Researcher: An aspartate sits in a loop of our target, with several binder side chains gathered around it. The target is a 2Fe-2S ferredoxin-type domain-containing protein from Spirochaetaceae, and the design is a helical minibinder of 67 residues.

The target sequence is: MLIEFVLNDEPTSVEVPAYKRLADVLREGFNLTGLRSACGKGYCGLCTVVLNEELVYSCMIPVFQIRGKSVQTIEGYAETEGFNDVFEGFKEAGVHLCDYCAPTRTLTTGILLDRYVRPDARQIEEILSSVKCNCTPYETLKKGILLTSQIRQKRLKS

The starting binder is: SIYRRILAMLRQAERDYKNAARILREVVRMLRKQLAYVRRQGEGTELDLPMIDHLFRKAKRVARLYQ

Predicted structure:
Amino acid sequence: MLIEFVLNDEPTSVEVPAYKRLADVLREGFNLTGLRSACGKGYCGLCTVVLNEELVYSCMIPVFQIRGKSVQTIEGYAETEGFNDVFEGFKEAGVHLCDYCAPTRTLTTGILLDRYVRPDARQIEEILSSVKCNCTPYETLKKGILLTSQIRQKRLKS
Amino acid sequence: SIYRRILAMLRQAERDYKNAARILREVVRMLRKQLAYVRRQGEGTELDLPMIDHLFRKAKRVARLYQ
């Protein structure tokens, strides 16, 4: 099946079986290894990408569902000002991510703040619980998100 | 391409509070013009319409940053 979509702001196409997992297409077909392949069953969240405007577990998305839509991975997000805000906010908070969760924690934080400039505690908890990794204490991650929000608000006002 | 130009404008709007509203209005105008062009060609095809939709969505997201 030929599938046409937008990948990290670039129009693209791929010919693959319709039910191939989006995670496998992105990692194997496009060498986008910033998303991790771990549980394969929608538990750990390390395969998270953006489909149109929603965070999805790419291991749970059959590739035919992306036709005519846009996909953003951490590689594409890394080109944005929002990524720079997350990097600086995590650095200021003392967030030290392992290599396995770092792309996912960065992407999900950035997208949360694109949706909610000043997220409340429930919104922060929901995004943090979507990724299963114990490398960084919960309160440190929460601090990182809040500092990122402040940095972004300050940048957007200057 | 027109799409790369619009992407660059949207990245500028993320950085430039003073001009963001003006830039976003121009992006919408350019996207509407491009959509009308694609429809007239009868080839509103495989990649143009997904890209136009993507850029409209991206413009909305950038506008939301300034709320």
């Amino acid at each position: 099946m030929l599938i046409e979509f937008v990948l990290n702001d670039e129009p693209t196409s791929v010919e693959v079986p319709a039910y191939k997992r989006l995670a496998d297409v992105l990692r194997e077909g496009f060498n986008l290894t910033g998303l991790r392949s771990a549980c394969g069953k929608g538990y750990c969240g390390l395969c998270t990408v953006v489909l149109n405007e929603e965070l999805v577990y790419s291991c749970m998305i059959p590739v035919f569902q992306i036709r005519g839509k846009s996909v953003q991975t951490i590689e594409g997000y890394a080109e944005t000002e929002g990524f720079n805000d997350v990097f600086e906010g995590f650095k200021e908070a003392g967030v030290h991510l392992c290599d396995y969760c770092a792309p996912t924690r960065t992407l999900t934080t950035g997208i949360l703040l694109d949706r909610y400039v000043r997220p409340d505690a429930r919104q922060i908890e929901e995004i943090l619980s979507s990724v299963k990794c114990n490398c960084t204490p919960y309160e440190t991650l929460k601090k990182g998100i809040l500092l990122t929000s402040q940095i972004r608000q300050k940048r957007l006002k200057s | 391409s027109i799409y790369r130009r619009i992407l660059a404008m949207l990245r500028q709007a993320e950085r430039d509070y003073k001009n963001a509203a003006r830039i976003l209005r121009e992006v919408v105008r350019m996207l509407r013009k491009q959509l009308a062009y694609v429809r007239r060609q009868g080839e509103g095809t495989e990649l143009d319409l997904p890209m136009i939709d993507h850029l409209f969505r991206k413009a909305k997201r950038v506008a939301r940053l300034y709320q």

Modeller: That is the target's Asp9, met by Leu7 and Arg11 from the binder's first helix and His54 and Lys58 from its third. All the structures and binding effects here are computed rather than measured, so they may be mistaken.

Researcher: What happens when the binder takes Glu14 to Asp and Leu47 to Ala?

Modeller: Predicted binding is reduced. In the first helix, Asp14 keeps the backbone hydrogen bond to target Arg155 and adds contact with Glu81. In the third, Leu47 rests against target Glu4 and Pro11, whereas alanine hardly reaches Glu4. Alanine may be too short, though either mutation could be responsible. The starting design remains our reference, the one each mutant is built on and compared with.

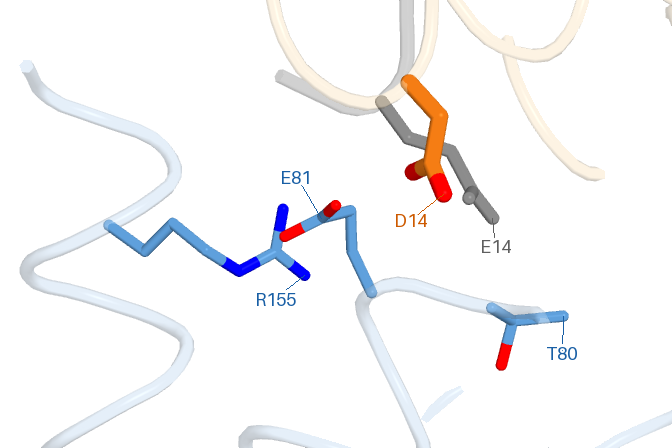
Binder Glu14 to Asp, with the old side chain gray, the new one orange, and target Thr80, Glu81 and Arg155 blue. In every panel, a dashed line is a polar contact in that particular model; the discussion ignores those that don't recur across predictions.

Researcher: How about Leu7 to Phe with Arg57 to Pro?

Modeller: Predicted binding is sharply reduced, with no reliable placement of the binder. In the reference, Leu7 lies against target Asp9, while Arg57 touches target Asn52 and forms a salt bridge with Glu53. Proline lacks both the charge and a backbone amide hydrogen, so it may disrupt the third helix too.

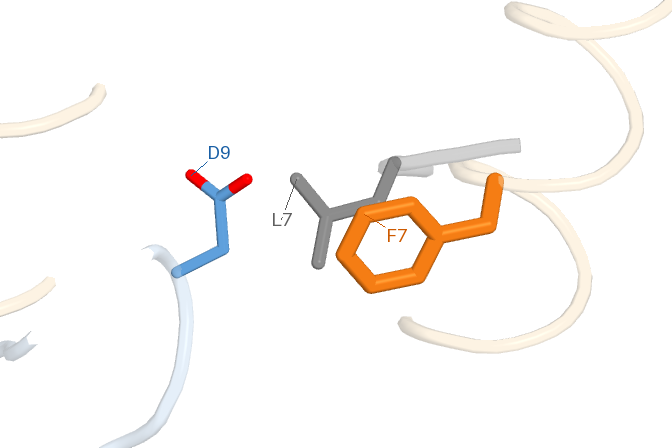
Binder Leu7 to Phe, overlaid on the reference pose beside target Asp9.

Researcher: And Leu65 to Tyr with Tyr66 to Phe?

Modeller: That pair is predicted to be very harmful. At the end of the third helix, Leu65 skims a target patch including Asp114 and Arg152, and Tyr66 leans on target Leu156. One mutation adds bulk and the other removes a hydroxyl, but the mutant's position is too uncertain to say which matters.

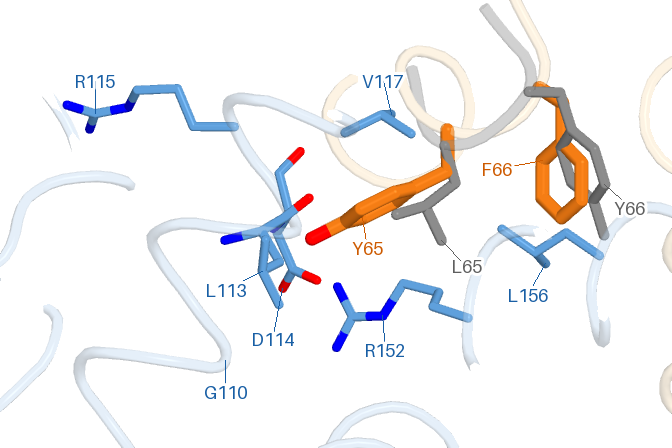
Binder Leu65 to Tyr and Tyr66 to Phe, overlaid on the reference pose near target Asp114, Arg152 and Leu156.

Researcher: What do Arg11 to Phe and Arg57 to Ala do?

Modeller: They reduce predicted binding. Phe11 only grazes target Asp9 and Ala57 still touches target Glu53, but neither can keep its salt bridge. Binder Tyr3 gains a hydrogen bond to the Asp9 backbone and binder Arg15 pairs with target Glu81, while contacts with target Glu4 fall away. Losing the charge opposite Glu53 plausibly contributes.

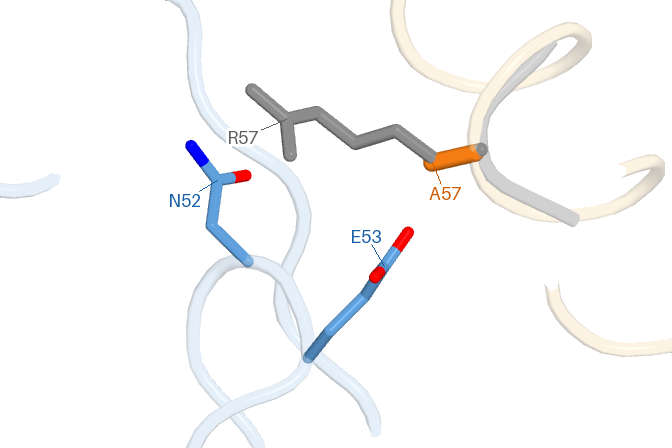
Binder Arg57 to Ala beside target Asn52 and Glu53.

Researcher: What about Arg4 to Asn and Tyr17 to Leu?

Modeller: Predicted binding is greatly reduced, and no dependable complex emerges. The reference has a salt bridge from Arg4 to target Glu10, and its second helix sets Tyr17 against target Leu156 and Lys157. Both replacements are shorter and may miss those partners.

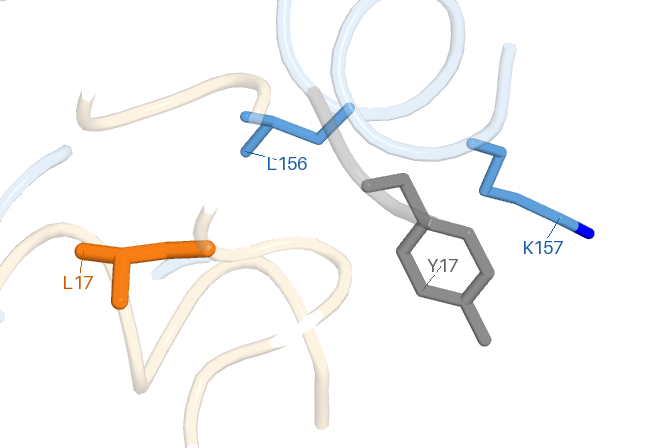
Binder Tyr17 to Leu, overlaid on the reference pose by target Leu156 and Lys157.

Researcher: Suppose we take Arg11 to Lys and Ala21 to Pro.

Modeller: Predicted binding is improved, and this mutant becomes the reference. Lys11 gives up the salt bridge with target Asp9 and sits at the fringe of target Glu79 and Glu81, acidic surroundings that may suit it. Position 21, in the second helix, has no lasting target contact before or after. The contacts don't explain the gain.

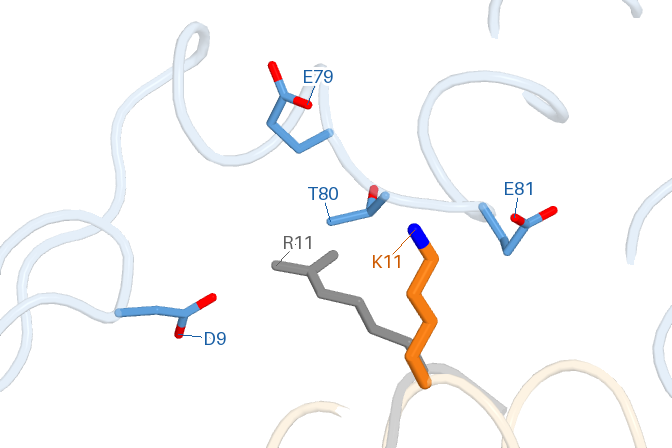
Binder Arg11 to Lys among target Asp9, Glu79, Thr80 and Glu81.

Researcher: How do Glu46 to Lys and Arg64 to Glu fare?

Modeller: These charge reversals in the third helix are predicted to be harmful. Glu46 rests on target Glu4, but lysine scarcely touches it despite the complementary charge. Glu64 loses arginine's faint contacts with target Asp114, Arg115 and Val117. An opposite charge nearby does not guarantee a salt bridge.

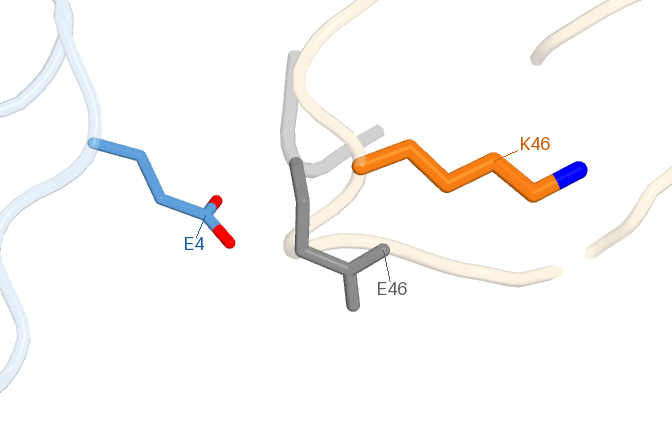
Binder Glu46 to Lys next to target Glu4.

Researcher: And Asp53 to Thr with Arg57 to Lys?

Modeller: Predicted binding is reduced. Binder position 53 loses only a glancing contact with target Gly68. Lys57 still touches target Glu53, but the salt bridge and the contact with Asn52 disappear. Arginine's reach and broad guanidinium group may matter beyond its charge, although that mutation isn't isolated.

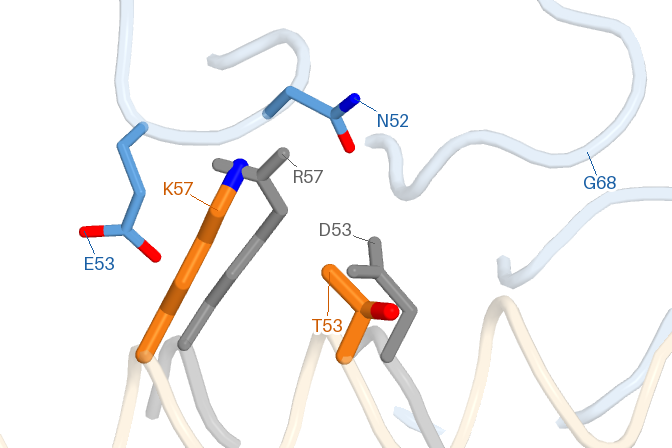
Binder Arg57 to Lys and Asp53 to Thr, with target Asn52, Glu53 and Gly68.

Researcher: What comes of Glu14 to Gln and Leu65 to Val?

Modeller: The combination is predicted to be harmful. Gln14 preserves the backbone hydrogen bond to target Arg155. In this reference Leu65 nestles against target Asp114 and Leu156, and valine retains only Leu156. Its shorter reach and weaker preference for helices could account for the loss, as could removing the charge at 14.

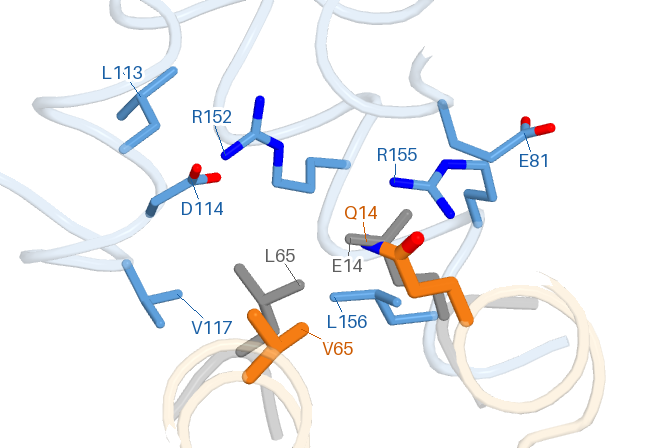
Binder Leu65 to Val and Glu14 to Gln, with target residues including Asp114, Arg155 and Leu156.

Researcher: What if Tyr17 to Met accompanies Leu65 to Tyr?

Modeller: Predicted binding is reduced. Met17 keeps the contacts with target Leu156 and Lys157, and Tyr65 adds hydrogen bonds to target Asp114 and Arg152. Binder Tyr3 also gains contacts. However, binder Leu47 leaves target Glu4 and Pro11, binder Met51 leaves target Val6, and binder Asp48 approaches the like-charged Glu4. The local gains may come at the expense of fit farther along the helix.

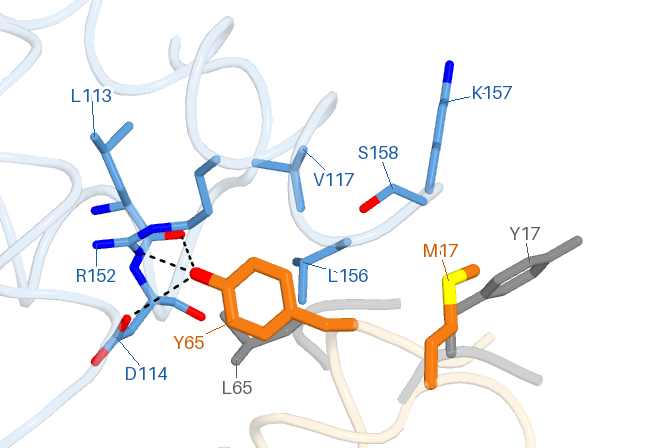
Binder Leu65 to Tyr and Tyr17 to Met near target Asp114, Arg152, Leu156 and Lys157.

Researcher: How about Tyr17 to Arg with Leu47 to Lys?

Modeller: Together they are predicted to be helpful, and both enter the reference. Arg17 only brushes the target's Leu156 to Ser158, and Lys47 loses target Pro11 and hardly meets Glu4. Binder Met51 gains contact with Pro11, while binder Glu14 loses its hydrogen bond to target Arg155. These mostly looser contacts don't explain the result, though added positive charge may suit this acidic surface.

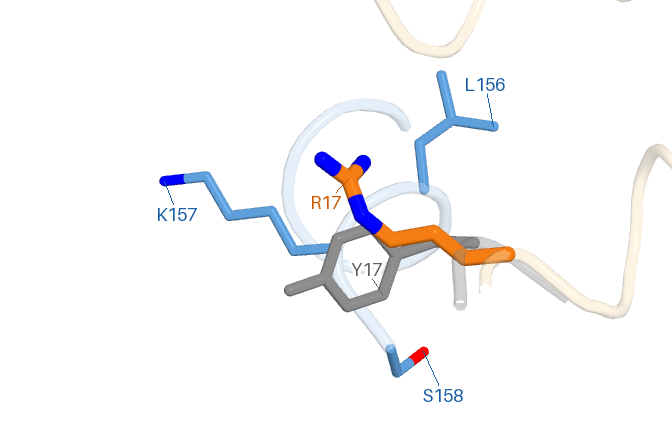
Binder Tyr17 to Arg alongside target Leu156, Lys157 and Ser158.

Researcher: What follows from Arg57 to Pro and Arg61 to Trp?

Modeller: A large reduction in predicted binding, with no trustworthy bound arrangement. Both arginines form salt bridges with target Glu53 in the reference. Neither replacement can do that, and proline may also distort the third helix.

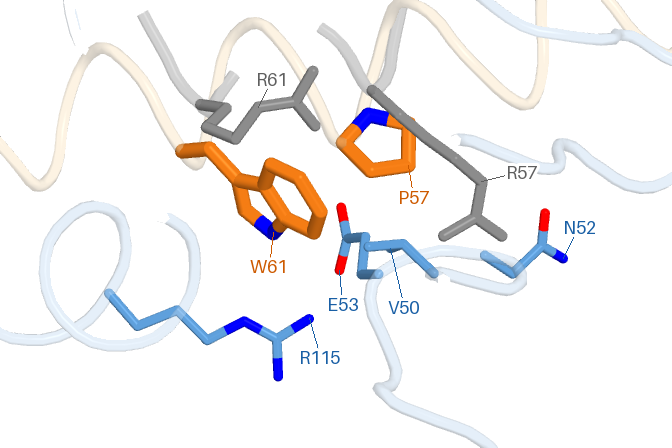
Binder Arg61 to Trp and Arg57 to Pro, with target Val50, Asn52, Glu53 and Arg115.

Researcher: And Leu7 to Glu with Lys58 to His?

Modeller: They are predicted to be very harmful, leaving the binder's position unresolved. In the reference, Leu7 touches target Asp9 and Lys58 forms a salt bridge with it. Glutamate could repel that aspartate, while histidine, shorter and mostly neutral, is probably a poor substitute for lysine.

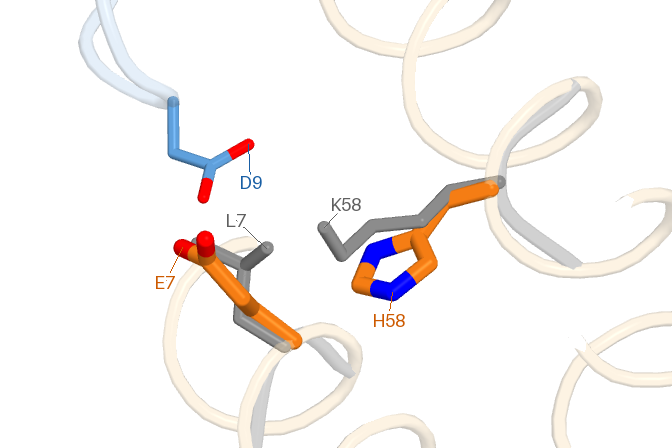
Binder Lys58 to His and Leu7 to Glu, overlaid on the reference pose around target Asp9.

Researcher: What do you expect from Lys47 to Arg and His54 to Phe?

Modeller: Predicted binding is severely reduced, and the binder cannot be placed with confidence. Lys47 has only a marginal contact with target Glu4, but His54 sits against target Val6 and Ser70 and hydrogen bonds to Asp9 and Ser70. Phenylalanine offers a ring without the nitrogens for those bonds, making it the likelier cause.

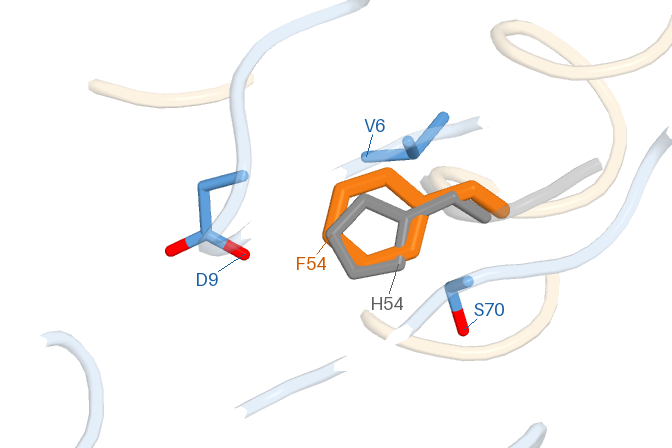
Binder His54 to Phe facing target Val6, Asp9 and Ser70.

Researcher: And Lys47 to Arg with Pro50 to Ile?

Modeller: Predicted binding is improved, making this the reference. Arg47 forms a salt bridge with target Glu4, which lysine hardly reaches, and lies against Pro11. Where Pro50 meets only target Gly68, Ile50 also covers Glu4 and Phe5 on a target strand. Replacing proline may steady the helix as well. Both mutations add contacts, so neither gets sole credit.

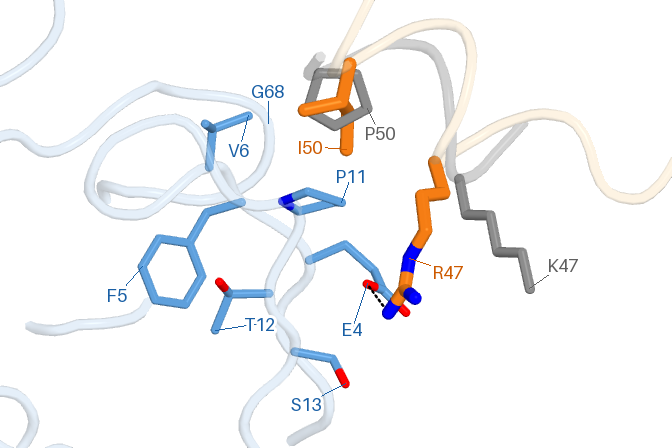
Binder Pro50 to Ile and Lys47 to Arg, with target residues including Glu4, Phe5, Pro11 and Gly68.

Researcher: What happens with Leu7 to Ser and Ile50 to His?

Modeller: Predicted binding is strongly reduced. Ser7 loses leucine's contact with target Asp9, and His50 keeps target Glu4 and Gly68 but loses Phe5. Binder Glu46 also comes close to the like-charged Glu4. This suggests that aliphatic packing matters at one or both positions.

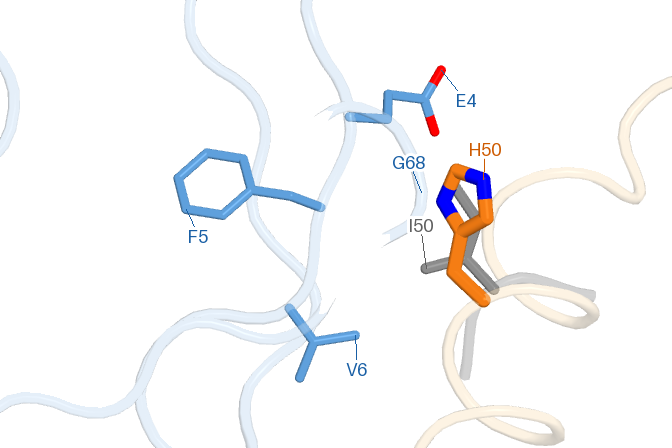
Binder Ile50 to His beside target Glu4, Phe5, Val6 and Gly68.

Researcher: How about Leu7 to Tyr and Arg47 to Met?

Modeller: That mutant's changes are predicted to be very harmful, and its docking is uncertain. Methionine cannot reproduce the salt bridge from Arg47 to target Glu4, and tyrosine may be too bulky for leucine's place beside target Asp9.

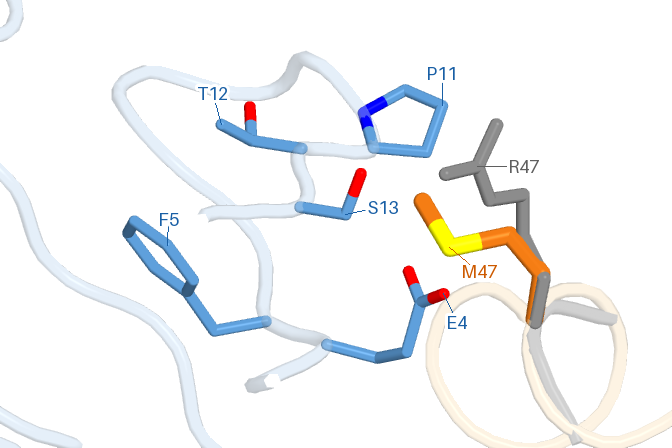
Binder Arg47 to Met, overlaid on the reference pose near target Glu4, Phe5 and Pro11.

Researcher: Which design comes out best overall?

Modeller: The one carrying Arg11 to Lys, Tyr17 to Arg, Ala21 to Pro, Leu47 to Arg by way of lysine, and Pro50 to Ile. Its predicted binding is greatly improved over the start, and its interface is modelled with confidence.

Its sequence is: SIYRRILAMLKQAERDRKNAPRILREVVRMLRKQLAYVRRQGEGTERDLIMIDHLFRKAKRVARLYQ

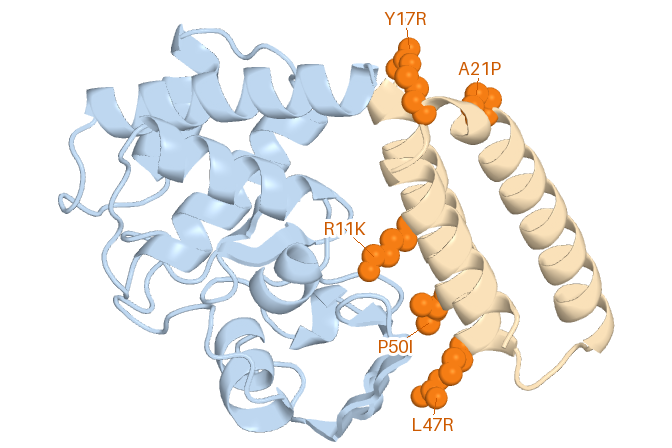
The whole final complex, with the target pale blue, the binder pale orange and side chains that differ from the start as orange spheres.

Researcher: So what does this target want from a binder?

Modeller: The predictions favor a helix that presents positive side chains to the target's acids: Arg47 to Glu4, Lys58 to Asp9, and Arg57 and Arg61 to Glu53. Between them, they favor a hydrogen-bonding histidine at binder position 54, facing target Asp9 and Ser70, and nonpolar packing from Ile50 onto target Phe5 and Gly68 and from Met51 onto target Val6.

Around that core, the favored design keeps Leu7 against target Asp9 and Arg15 against target Glu81. Its Leu65 and Tyr66 rest on target Leu156, while its Glu14 and Arg17 make backbone hydrogen bonds with target Arg155 and Leu156, respectively.

The predictions argue against proline or shorter side chains at binder position 57, phenylalanine at 54, replacing Leu7 or Leu65, and removing the positive charges at 47, 58 or 61. Since the mutations all come in pairs, each of these single-position preferences is an inference.